Client: What surface does this nanobody cover on its target, a SinR family protein from Alphaproteobacteria?

Target sequence: MANYIVSYDLNGSTPTHKEMDAYISANVKWTRGRILETVWYIGTSDSKSVVFDYFNKILSKNDRLLVVSCSDASWRNLIVNDESFRSEWNANW

Starting nanobody: QVQLVESGGGPVEAGGSLRLSCAASGRTDSIYDMAWFRQAPGKEREFLSVLRWKTGATSIADSVKGRFTMSRDPAKITVYLQMNGLKPEDTAVYYCAARGPGYIFDYDPEDEYDDWGQGTQVTVSS

Consultant: It covers the target's strand around T31 and R32, the loop at V80 and N81, and the helix carrying S84, F85 and E88. The binder's CDR3 loop makes most of the contacts, pairing its backbone with target R32 and N81 and setting F105 between strand and helix. Binder Y32 and R52 meet target E88. All structures and binding outcomes here are computed, not measured.

Client: Does the P109G candidate enhance binding to the target?

Consultant: No, it greatly reduces predicted binding. Binder P109 rests against target N81, and with glycine there is no reliable bound structure. Losing the ring probably removes both packing and loop stiffness. The starting design remains the running best.

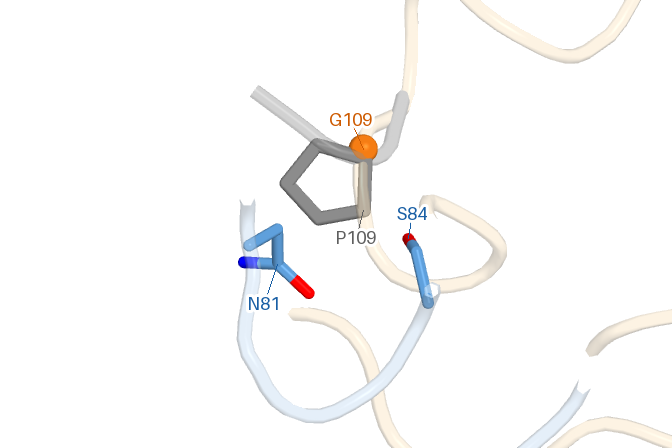
P109G is overlaid on the earlier pose, with the old side chain gray, the new residue orange, and target N81 and S84 blue. Here and below, any dashes link polar atoms that lie close in one sampled model; some don't hold up in repeat predictions, and the text doesn't count them.

Client: Is F105L with P109V expected to keep, gain or lose binding?

Consultant: Likely to lose it, by a wide margin. Binder F105 contacts a patch including target Y41, V80 and F85, which leucine may fill poorly. The proline against target N81 goes too, so neither edit alone can be blamed.

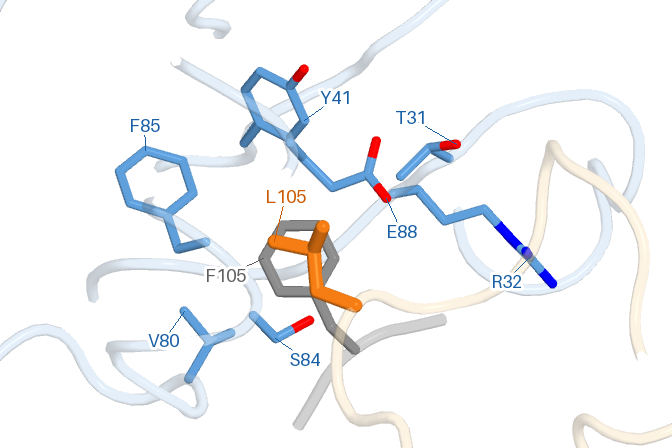
F105L is shown among target residues including Y41, V80 and F85.

Client: Does the candidate with V50I, Y103G and E112D hold on more tightly?

Consultant: Seemingly not; its modelled grip loosens sharply. Binder V50 only grazes target S87, Y103 lies against target T31 and hydrogen-bonds to E88, and binder E112 bonds to target S84. The candidate cannot be placed with confidence, so what replaces these contacts is unknown.

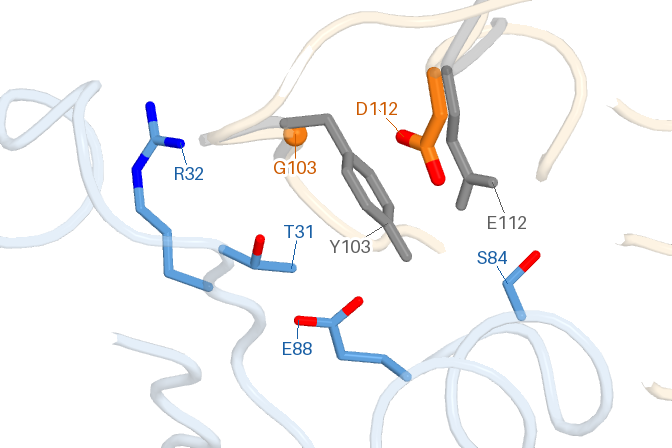
Y103G and E112D are shown with target T31, R32, S84 and E88.

Client: Would you expect Y103G, D106H and E112D to loosen the hold?

Consultant: No, they are predicted to tighten it greatly, making this the running best. Binder G103 gives up the tyrosine's contacts but keeps its backbone bond to target R32. Binder H106 and D112 add hydrogen bonding to target N81, and binder R99 now bonds to target S84. Meanwhile, binder Y107 loses its bond to N81, and F105 its packing against target R32 and G33.

The previous candidate shares Y103G and E112D, so the difference lies in adding D106H, leaving out V50I, or both. Removing a negative charge may help near the target's acidic helix.

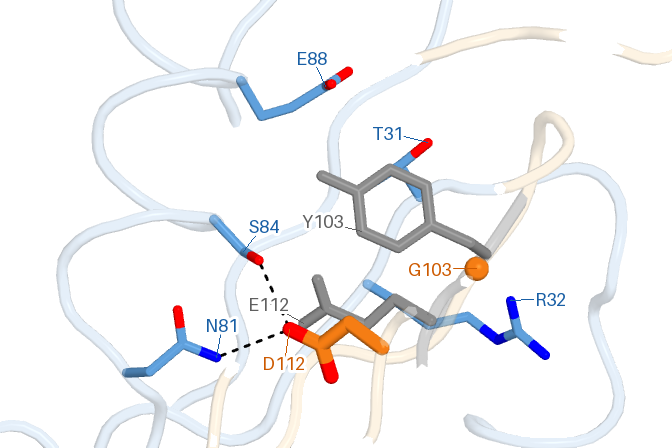
Y103G and E112D are shown with target T31, R32, N81, S84 and E88.

Client: On that design, do H106F, P109H and D112S enhance binding?

Consultant: No, predicted binding falls steeply. All three original binder residues engage target N81, and D112 also bonds to target S84. No dependable pose emerges, perhaps because larger rings and a shorter serine fit this polar patch badly.

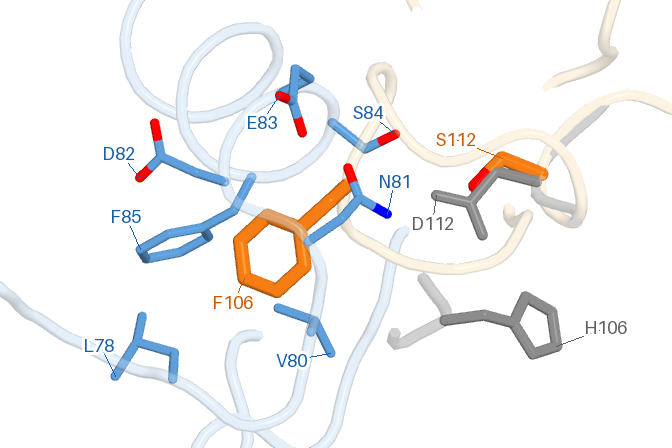
H106F and D112S are overlaid on the earlier pose near target N81, E83 and S84.

Client: Should G103L with Y107F keep, gain or lose binding?

Consultant: It is expected to lose heavily. Binder G103 pairs with the backbone of target R32, while Y107 skims target I79, V80 and N81. Leucine might disturb the pairing, or the tyrosine hydroxyl might matter, but there is no trustworthy structure to decide.

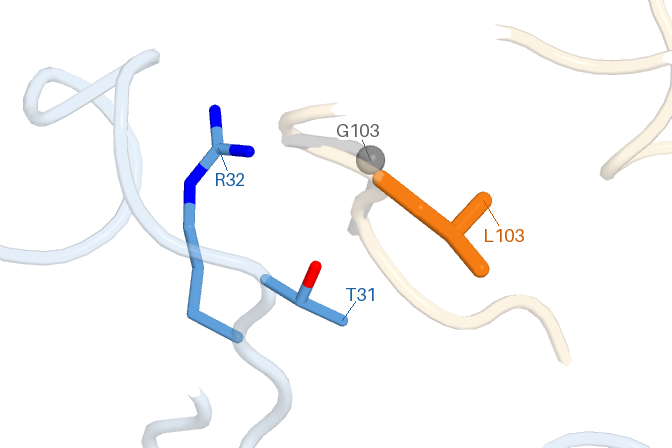
G103L is shown beside target T31 and R32.

Client: Do R52Y, I104V and Y107F give a tighter grip?

Consultant: Seemingly not; the computed grip is far looser. Tyrosine cannot reproduce binder R52's salt bridge to target E88, and valine offers less than I104 to pack against target S25 and R32. Either could contribute, as could Y107F.

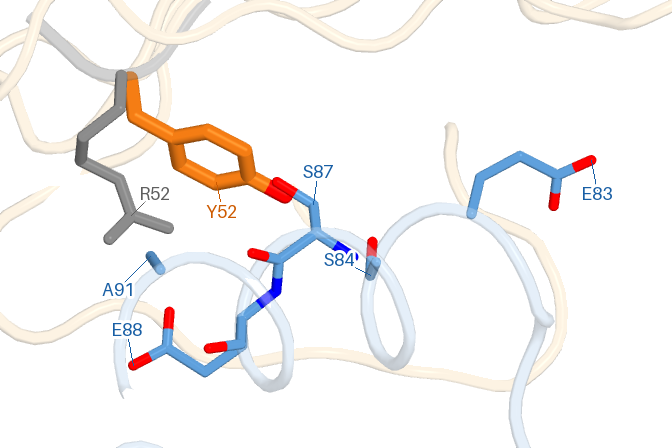
R52Y is overlaid on the earlier pose near target S87, E88 and A91.

Client: Would you expect R52K alone to loosen the hold?

Consultant: Yes, the predicted hold loosens greatly, leaving no convincing pose. Lysine keeps the positive charge, so the salt bridge to target E88 probably depends on arginine's reach and its flat guanidinium group, which can donate several hydrogen bonds.

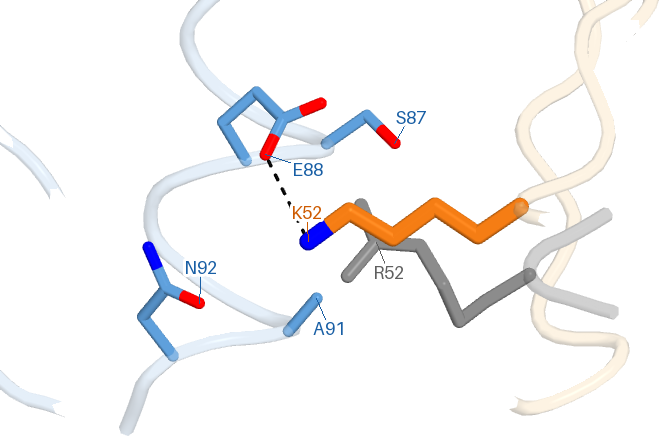
R52K is shown with target S87, E88, A91 and N92.

Client: Does G102A with P109T enhance binding?

Consultant: No, it strongly reduces modelled binding. Binder G102 bonds through its backbone to target R32, and P109 leans on target N81. Glycine permits unusual backbone angles while proline restricts them, so replacing both may reshape the loop.

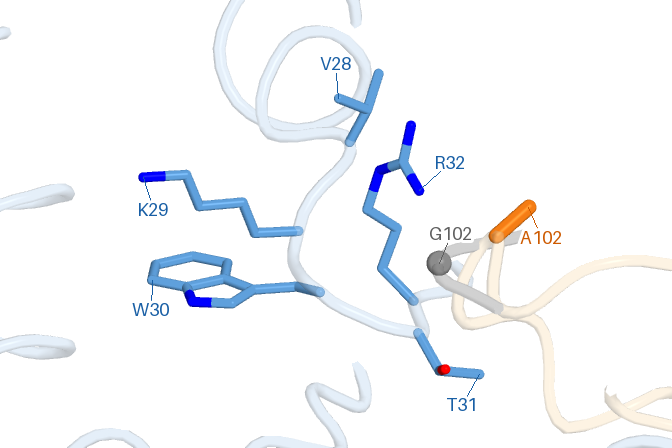
G102A is overlaid on the earlier pose near target W30, T31 and R32.

Client: Will G102N, F105L and P109A together keep, gain or lose binding?

Consultant: A large loss is predicted. These binder positions supply a backbone bond to target R32, aromatic packing against target Y41 and F85, and contact with target N81. No clear binding arrangement remains to show which change costs most.

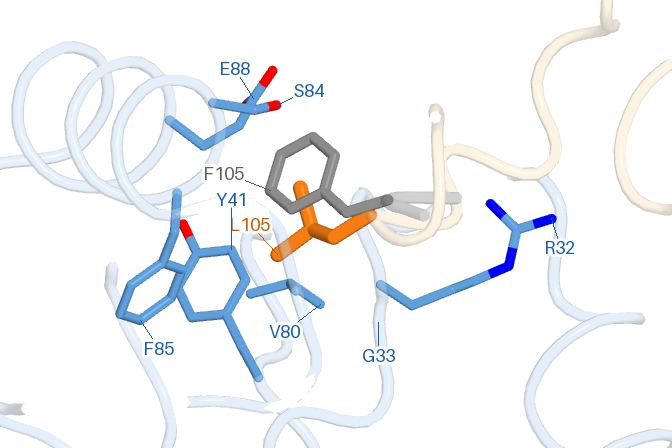
F105L is shown with target residues including Y41, V80, F85 and E88.

Client: Does the candidate with G102V, F105S and D108S hold on more tightly?

Consultant: Seemingly not; its predicted grip is much weaker. Small, polar serine is a poor substitute for binder F105 against target V80 and F85, and valine may strain the backbone beside target R32. Binder D108 only brushes target N81, making it a less obvious suspect.

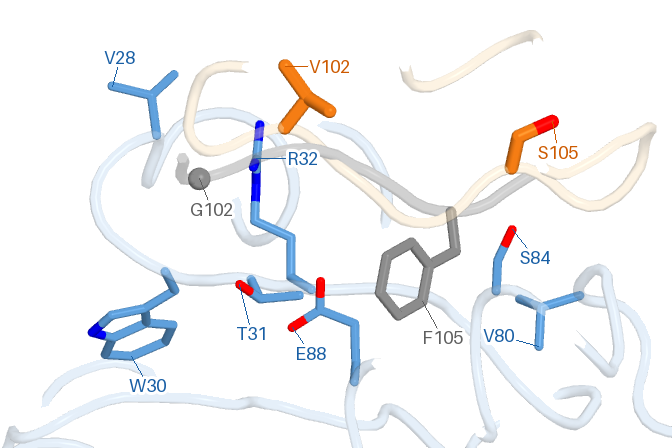
F105S and G102V are shown near target T31, R32, V80 and S84.

Client: Would you expect I104G, H106F and Y107T to loosen the hold?

Consultant: Yes, the modelled hold loosens drastically. Glycine removes the binder side chain lying against target S25 and R32, while the other edits alter the stretch along target N81. With the pose uncertain, lost packing is only one possible cause.

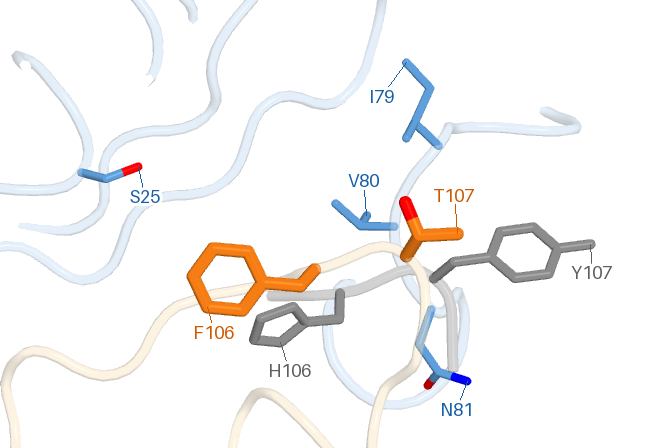
H106F and Y107T are shown with target S25, I79, V80 and N81.

Client: Does G103T enhance binding?

Consultant: Yes, it enhances predicted binding and joins the running best. Binder T103 makes the same backbone bond to target R32 as glycine, so the contacts do not explain the gain. Threonine's preference for extended backbones may steady the pairing.

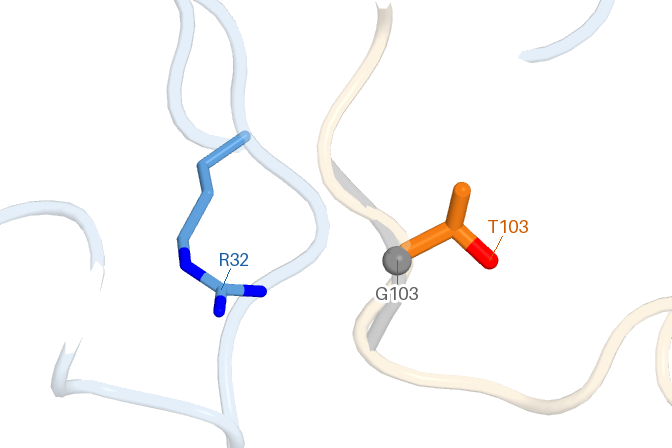
G103T is shown beside target R32.

Client: Is T103G with Y107P expected to keep, gain or lose binding?

Consultant: Likely to keep it about level, so the running best retains T103 and Y107. The backbone bond to target R32 persists, and proline, like tyrosine, only skims target I79, V80 and N81. Since glycine alone fares worse than threonine, proline may be making up the difference.

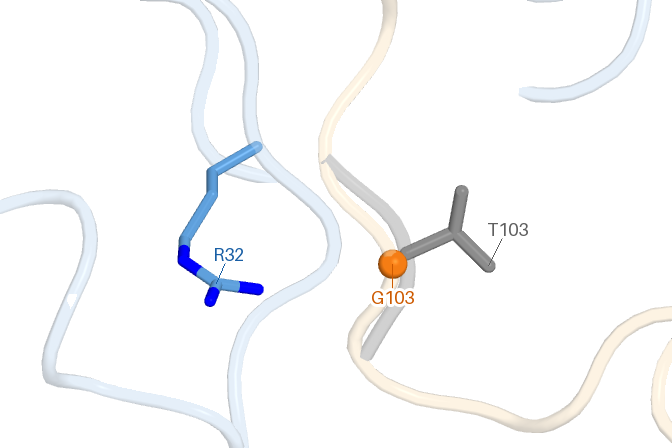
T103G is shown beside target R32.

Client: Does the R99S candidate hold on more tightly?

Consultant: Seemingly not; its computed grip loosens severely, with no reliable pose. Binder R99 hydrogen-bonds to target S84, and serine is probably too short to reach. Arginine may also support the shape of CDR3.

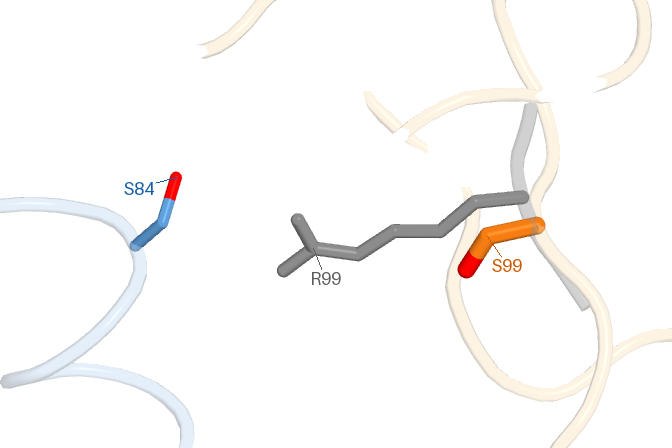
R99S is shown with target S84.

Client: Would you expect Y32H with Y107W to loosen the hold?

Consultant: Yes, it is predicted to loosen greatly. Binder H32 keeps a hydrogen bond to target E88 but loses tyrosine's packing there. Binder W107 gains packing against target I79, and binder R52 against target A91, so new contacts need not mean improvement. The lost packing or tryptophan's bulk may outweigh them.

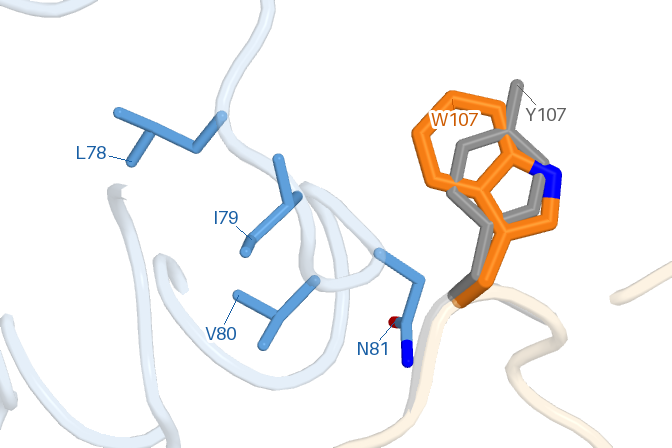
Y107W is shown with target L78, I79, V80 and N81.

Client: Does I104Q with P109L enhance binding?

Consultant: No, predicted binding drops sharply. Glutamine puts a polar group where binder I104 meets target S25 and R32, and leucine replaces the rigid ring against target N81. Either might unsettle the loop, which has no dependable placement here.

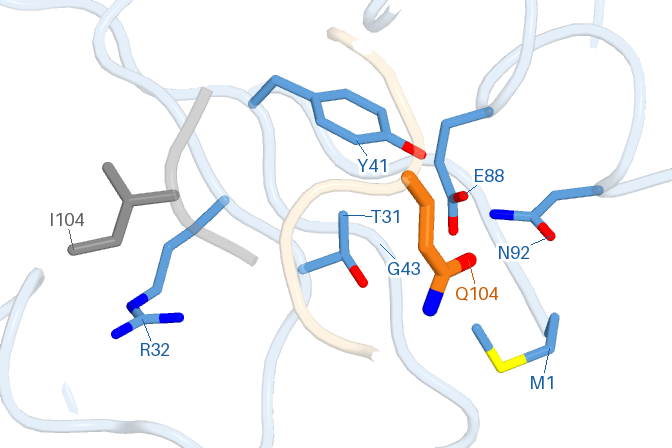
I104Q is overlaid on the earlier pose with target residues including T31, R32 and Y41.

Client: Should I104L with Y107P keep, gain or lose binding?

Consultant: It is expected to gain binding, and becomes the running best. Binder L104 still lies against target S25 and R32 and now reaches W40, plausibly because leucine branches farther from the backbone. Binder P107 touches the target only lightly but may stiffen the loop. Either edit could be responsible.

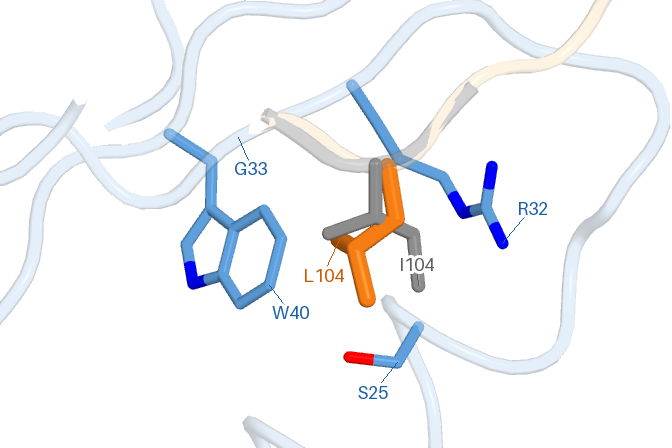
I104L is shown with target S25, R32, G33 and W40.

Client: Which design is best overall?

Consultant: That one, which is predicted to bind far better than the start. It carries Y103T, I104L, D106H, Y107P and E112D.

Final sequence: QVQLVESGGGPVEAGGSLRLSCAASGRTDSIYDMAWFRQAPGKEREFLSVLRWKTGATSIADSVKGRFTMSRDPAKITVYLQMNGLKPEDTAVYYCAARGPGTLFHPDPEDDYDDWGQGTQVTVSS

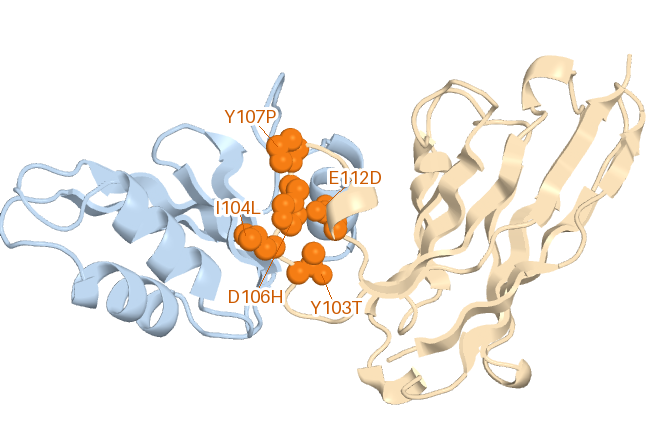
The final complex shows the target in pale blue and the binder in pale orange, with side chains that differ from the start as orange spheres.

Client: What does this target want from a binder?

Consultant: The predictions favor a CDR3 that pairs its backbone with target R32 and N81. Along the target's strand, they favor binder G102, threonine over glycine at 103, and a hydrophobic 104, where leucine reaches target W40. Aromatic F105 covers target Y41, V80 and F85. Around target N81 and S84, they favor hydrogen bonding from binder R99, D112 and the backbone of H106, with prolines at 107 and 109. Target E88 is best served by binder Y32 and R52.

The clearest edits to avoid are R52K, R99S and P109G, each of which sharply weakens predicted binding alone. Candidates that enlarge binder G102, shrink F105, make 104 small or polar, or put phenylalanine at 106 or 107 also fare badly, though those edits always come with others, so their individual costs are uncertain.